Mutating a minibinder against a Saprospiraceae transporter

The target was a transporter from a Saprospiraceae bacterium, or possibly one domain of it.

Target sequence: MRILTGVAMVLFCLQLSAQELITDRPDQTESAWTVPLKALQIESGVSLHRADNKLTFQVLQNVWRYSPVSRLEVRLTSGLTIKAHEARITQTSFDNLEAGLKFQFAEGKVPLALLSHLILPTGTLDAQSGLFCKLLWSHHLGPYLNVGYNVGMEYARDQPLKYNYSLSLSTSLTSHLGYYLEPFGTFGELHAWDTGLTYLVTPNVQLDFSMGFSFSAAYNYYAFGCSWRIPHQPTHF

Starting binder sequence: MLRVDVMKPLGKRSSNPNDVSVYVIDEENDDIILLYDDDDYRWVADSSSIIDLTIEAEDLDDAIEKLEKKGIRRVKR

Computed backbone of the complex, before any changes:
């Protein structure tokens, strides 16, 4: 009994220390961390984008993330887009599915990973083939500041190749509440900012709220989401 | 006399990263003339800098021409 109790306590403690919930939502920056081995993590959300009397709602946004082996994560994304002008819905469509991989090259003080998604021509009105790739870095700069950054490229059929960036500066305001500020854009063409809050409801469930803007245009977006992780089952009858 | 409004949502959750929404408004009749042949086409921008744009046009053909000069073009679905 004492040996089994000690082993259970150690396994419980190891699970807690190895199970920090690290999400890619709501940032534009993807983290350099894969989800835990054999865990399923689902990051879901909605967003409202507004420019004057033009509205775009992105709803049922989902990313399914699963690591079948250490350092390798498979990904699937889906969504639905609703467009409106002056309170009139003009278009509703399912987004292109994306199938992707995240591979972590390095751990330690500066984790480094590669992310790539194939864009599949499955959208109901906006079918398009494409590919994007990003290099991902994540840092701890002391006990209170976390920095993540991405550089990447995007290709879509019959469109110019684009290069993008993002830089996320984040901090834990409490053990449950996080804050971030993030410049992002397309090199030589676009610069924007977003900021947001994260709230850890349980060790496996996190809520988020964010907003983005550009000073060069009267444009804003607002997003809300939930990320939840189904850990690998440690016990069974 | 038409007003043309263009919008492109930002962020990694866009279905097509270069797709834009185009709305053509007949200001004299306060009516929205939906996209020309929108069941067969979608609009793309060559530049990511186009987030929000408003132009004026005399008719639909002029609107299409002005959009193309700004690098906003139709692509067959």

All structures and binding outcomes described here were computed, not measured.

1. The p.Ile51Glu variant was predicted to bind far worse than the parent sequence, here the starting design. Binder Ile51, in a loop, had rested against target Leu190 and Tyr219, whereas the variant could not be placed reliably. A charged carboxylate probably suited this largely nonpolar patch poorly. The mutation was discarded.

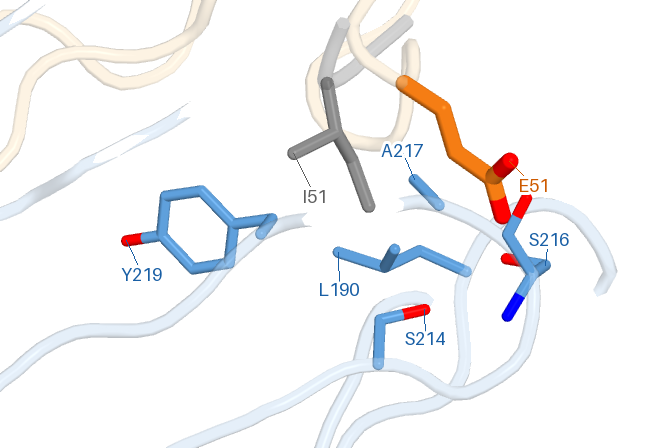
The p.Ile51Glu variant overlaid on the parent pose near target Leu190 and Tyr219, with the old side chain gray, the new one orange and target residues blue. Here and below, any dashes link polar atoms that lie close in one sampled model; the text counts only contacts that most of the models share.

2. With p.Lys8Leu installed, the design was predicted to be a far inferior binder, and lysine stayed. Binder Lys8, in a loop, had only grazed target Tyr219, yet the variant had no dependable binding mode. That slight contact did not explain so large a loss.

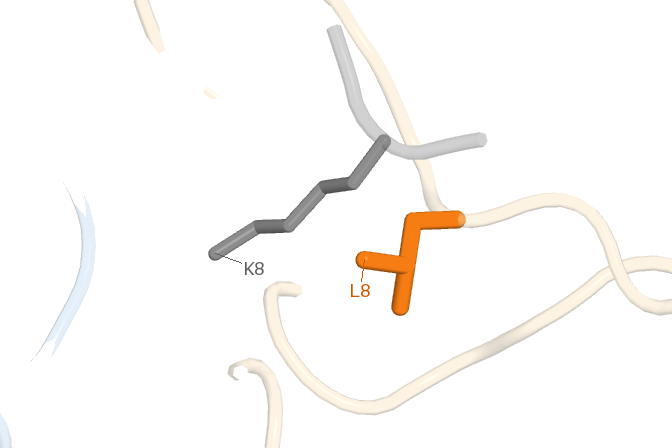
The p.Lys8Leu site, with no target residue close enough to be drawn.

3. The binder carrying p.Ser15Pro underperformed the parent sequence in predicted binding and was set aside. Both side chains at this loop position touched target Asp95, but only serine hydrogen-bonded to the backbone of target Asn96. Proline has no hydroxyl and restricts the backbone, either of which might have accounted for the decline.

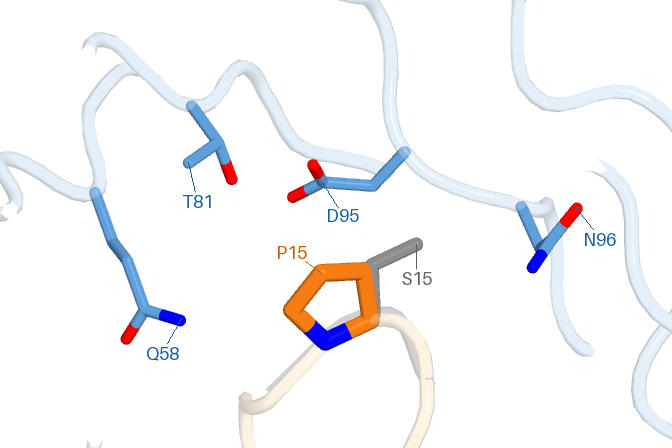
The p.Ser15Pro site beside target Asp95 and Asn96.

4. Relative to the parent sequence, p.Val6Ala with p.Ser14Met gave much poorer computed binding, and neither was kept. Binder Val6, in the first strand, had brushed target Lys54, and binder Ser14, in a loop, had brushed target Gln58. No convincing complex emerged, and these marginal contacts did not reveal which mutation was responsible.

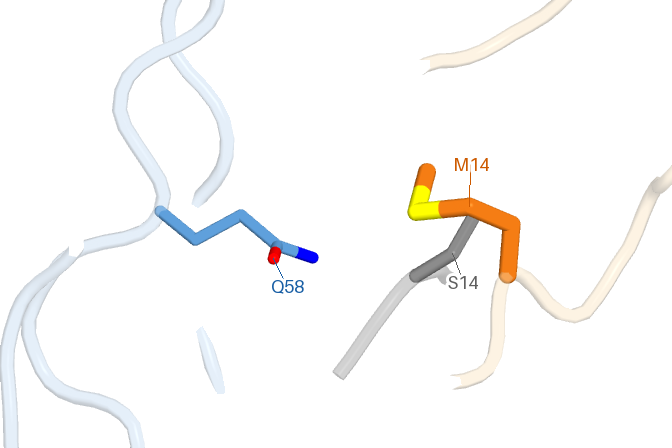
The p.Ser14Met site beside target Gln58.

5. Swapping in p.Tyr23Gln produced a far weaker predicted binder, so the parent sequence stood. In the binder's second strand, Tyr23 had lain against target Lys54, His85 and Thr90; with glutamine, the binder's placement became uncertain. Glutamine can form hydrogen bonds but lacks a broad aromatic face, which this site appeared to need.

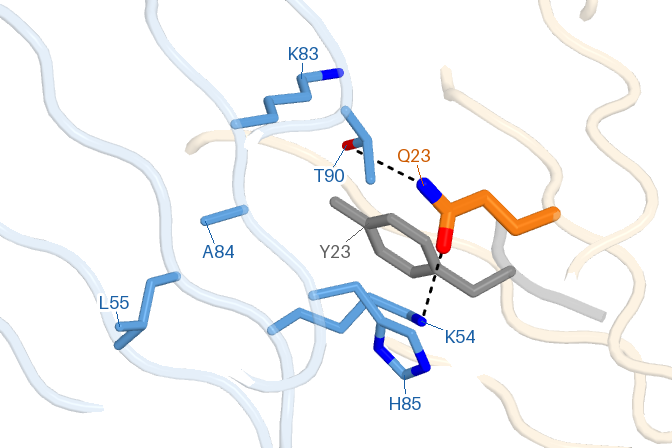
The p.Tyr23Gln site among target Lys54, His85 and Thr90.

6. The p.Arg77Lys variant was expected to bind more weakly than the parent sequence and was dropped. Arg77, the binder's C-terminal residue, had both leaned on target Leu125 and hydrogen-bonded to its backbone. Lysine preserved the charge and the bond but lost the packing, suggesting that arginine's larger side chain contributed useful surface.

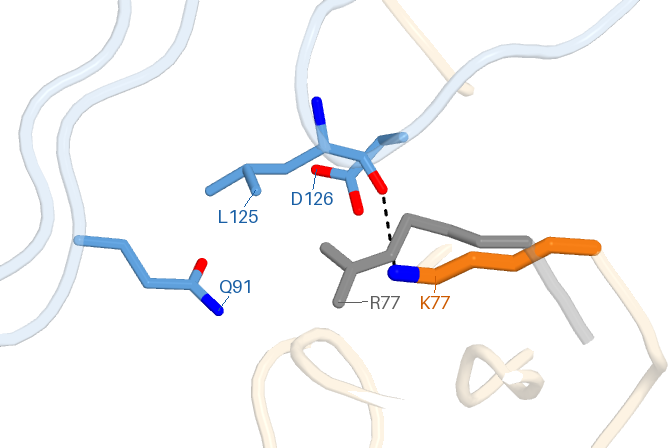
The p.Arg77Lys site near target Gln91, Leu125 and Asp126.

7. The p.Ser49His variant's predicted binding fell far below that of the parent sequence, and serine was retained. Binder Ser49, in a loop, had scarcely reached target Glu189, and the variant found no reliable position on the target. The bulkier ring may have crowded the loop, although the contacts did not establish a cause.

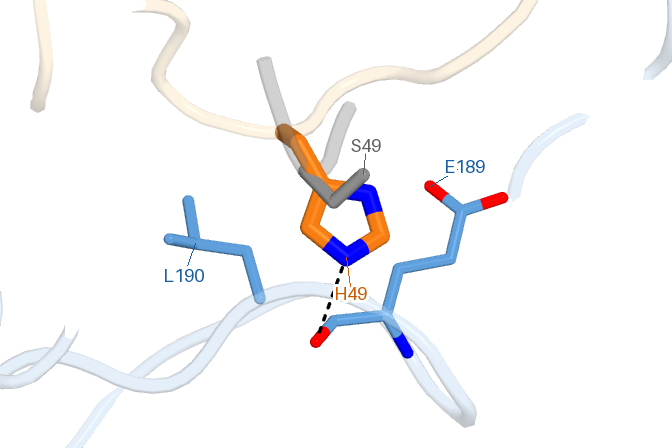
The p.Ser49His site near target Glu189 and Leu190.

8. With p.Tyr23Trp installed, the design was predicted to be a superior binder and became the parent sequence. Tryptophan preserved this strand position's packing against target Lys54, His85 and Thr90, reached target Ala84 as well, and added a hydrogen bond to Thr90. Together with round 5, this suggested that the site rewarded a large aromatic surface, with the indole NH providing a well-placed donor.

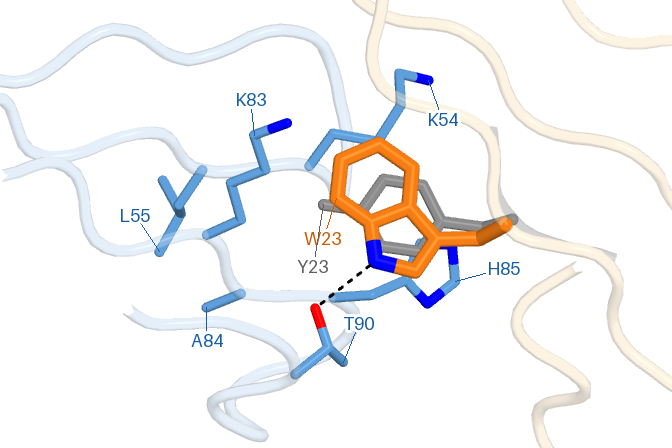
The p.Tyr23Trp site among target Lys54, Ala84, His85 and Thr90.

9. The binder carrying p.Arg3Met and p.Asp52Phe fell short of the parent sequence in modelled binding and was not pursued. In the binder's first strand, methionine lost Arg3's salt bridge to target Glu86 and made no lasting contact. In the fifth strand, phenylalanine gave up a salt bridge to target Lys54 but packed against target Ala51, Lys54, Ala217, Ala218 and Tyr219. Binder Asp5 also gained a salt bridge to that lysine. These gains apparently did not repay the lost charge pairs, though neither mutation was tested alone.

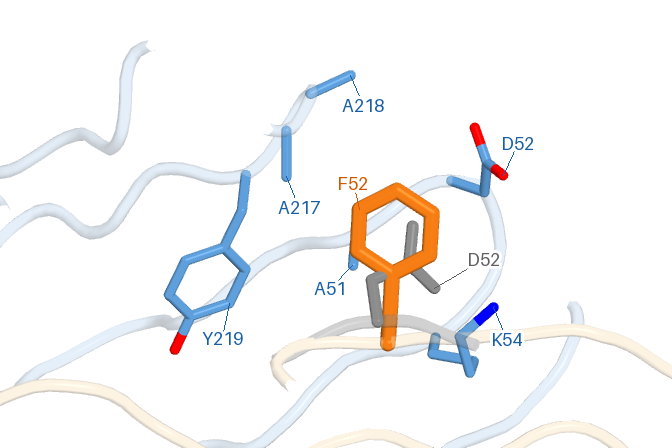
The p.Asp52Phe site near target Ala51, Lys54, Ala218 and Tyr219.

10. Relative to the parent sequence, p.Lys12Phe with p.Asp30Glu was predicted to bind far worse, and both were rejected. Binder Lys12, in a loop, had hydrogen-bonded to the backbones of target Asp24 and Asp27 and paired with target Glu30. Binder Asp30, in the third strand, had formed a salt bridge to target Arg88 while lying near the like-charged target Glu86. The variant yielded no trustworthy complex. Phenylalanine's inability to replace lysine's polar contacts was a plausible cause, but the other mutation might have contributed.

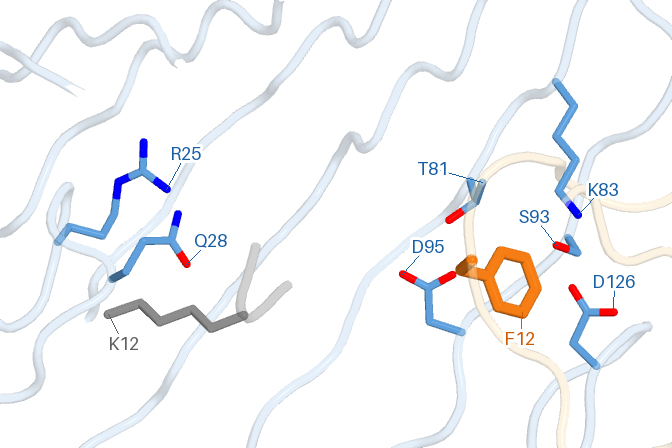
The p.Lys12Phe site, with the variant overlaid on the parent pose and target Arg25, Gln28, Lys83 and Asp95 drawn.

11. Swapping in p.Arg3Leu and p.Arg73Lys left a much weaker predicted binder, so both arginines stayed. Binder Arg3 had paired with target Glu86, and binder Arg73, in the sixth strand, had hydrogen-bonded to the backbone of target Asp158. The new contacts could not be assigned with confidence. As in round 9, removing the charge at position 3 accompanied a decline, but a second mutation again obscured its share.

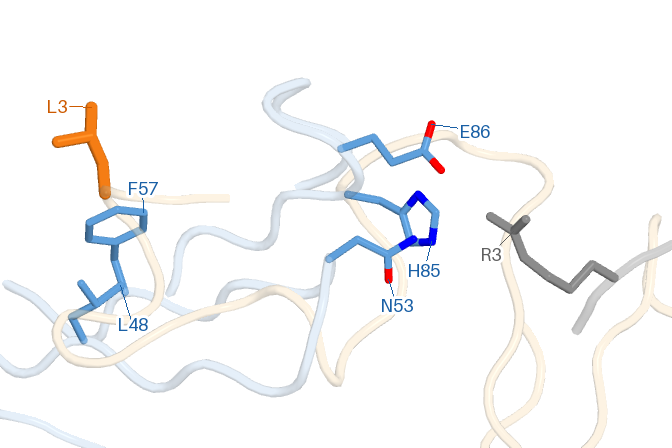
The p.Arg3Leu site, with the variant overlaid on the parent pose and target Phe57, His85 and Glu86 drawn.

12. The variant combining p.Leu10Arg and p.Lys12Gly was expected to bind far more weakly than the parent sequence and was abandoned. Binder Leu10, in a loop, had nestled against target Phe184, Leu190 and Tyr219. Arginine brought a charge to this nonpolar position, while glycine removed the side chain that had paired with target Glu30. Either could have explained why no well-defined binding mode remained.

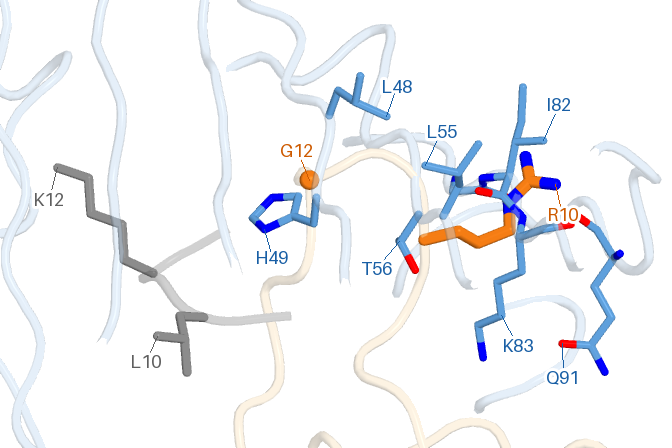
The p.Leu10Arg and p.Lys12Gly sites, with the variant overlaid on the parent pose and target His49, Thr56 and Lys83 drawn.

13. The predicted binding of the p.Tyr36Gly and p.Asp52Asn variant surpassed that of the parent sequence, and both mutations were carried forward. Binder loop position 36 made no persistent target contact before or after. Binder Asn52 stayed against target Ala51 and replaced the salt bridge with hydrogen bonds to target Asp52, Lys54 and the Ala218 backbone. Binder Val6 also gained a backbone hydrogen bond to target Lys54, and binder Met7 reached target Leu55 and Thr56. A neutral amide may have suited this mixed-charge site better than aspartate or phenylalanine, although its effect was not isolated.

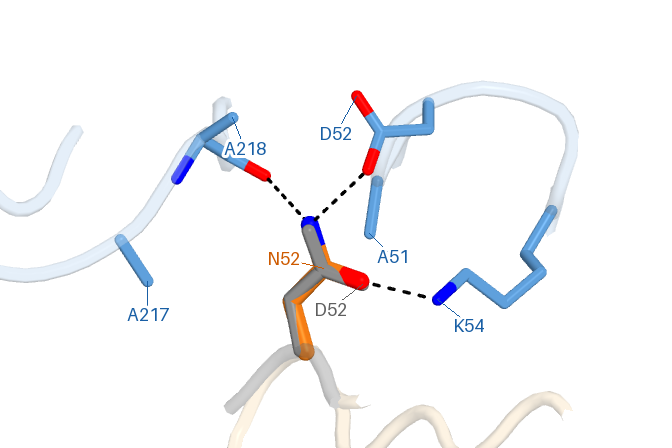
The binder's p.Asp52Asn site near target Ala51, Asp52, Lys54 and Ala218.

14. With p.Lys8Arg and p.Leu10Ile installed, the design was modelled as a better binder and became the parent sequence. Binder Arg8, like lysine, only skimmed target Tyr219. Binder Ile10 kept the packing against target Phe184, Leu190 and Tyr219 and the backbone hydrogen bond to Tyr219, and additionally reached target Tyr221. Elsewhere, binder Ser15 lost its packing with target Asp95, and binder Leu53 its backbone bond to target Lys54. Isoleucine's branching may have fitted the aromatic patch better, but the gain belonged to the pair.

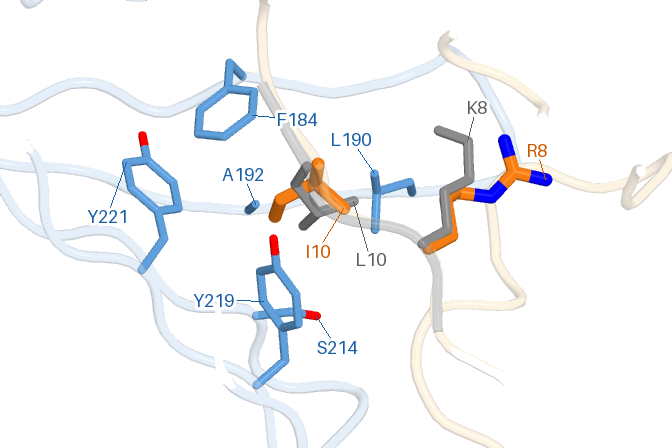
The p.Leu10Ile and p.Lys8Arg sites with target Phe184, Leu190, Tyr219 and Tyr221.

15. The binder carrying p.Leu34Asp roughly matched the parent sequence in predicted binding and was not adopted. Binder Leu34, in the third strand, had touched target Thr90 and Gln91, whereas aspartate made no stable contact. Binder Asp37 also lost its hydrogen bond to target Gln91, and binder Val44 its packing with target Gln159. These contacts apparently contributed little.

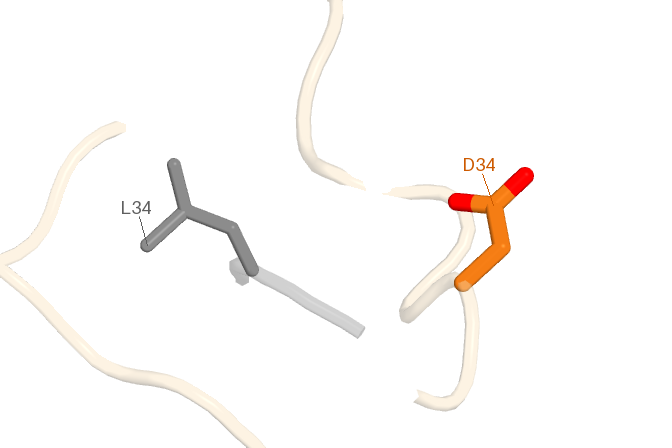
The p.Leu34Asp site, with the parent overlaid on the variant's pose and no target residue close enough to be drawn.

The best design came from round 14 and carried p.Lys8Arg, p.Leu10Ile, p.Tyr23Trp, p.Tyr36Gly and p.Asp52Asn. It was predicted to bind far better than the starting design, through a confidently modelled interface.

Final binder sequence: MLRVDVMRPIGKRSSNPNDVSVWVIDEENDDIILLGDDDDYRWVADSSSIINLTIEAEDLDDAIEKLEKKGIRRVKR

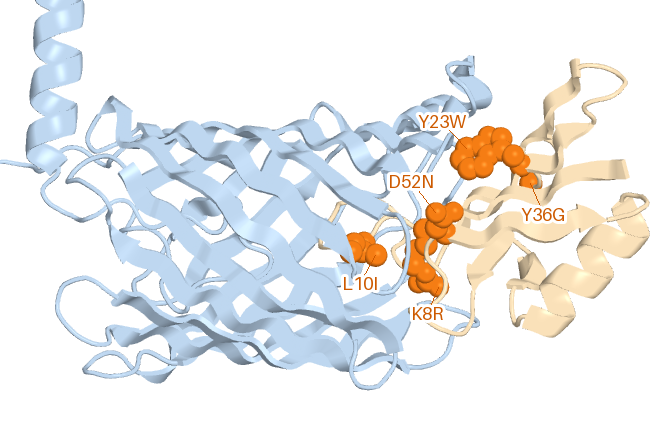
The final complex, with the target pale blue, the binder pale orange and side chains differing from the start as orange spheres.

The predictions favored a large aromatic residue, best tryptophan, at binder position 23 against target Lys54, His85 and Thr90. They also favored branched nonpolar side chains at binder positions 10 and 51, around target Leu190 and Tyr219, and retention of binder Ser15 and Arg77 as hydrogen-bond partners for the target backbone. Paired mutations gave less direct support for a neutral amide at binder position 52 and for positive charges at positions 3 and 12, opposite target Glu86 and Glu30. The predictions argued against putting charge on the nonpolar patch, removing the ring at binder position 23 or placing proline at 15. They also disfavored leucine at binder position 8 and histidine at 49, so a light contact was no guarantee that a residue could be changed freely.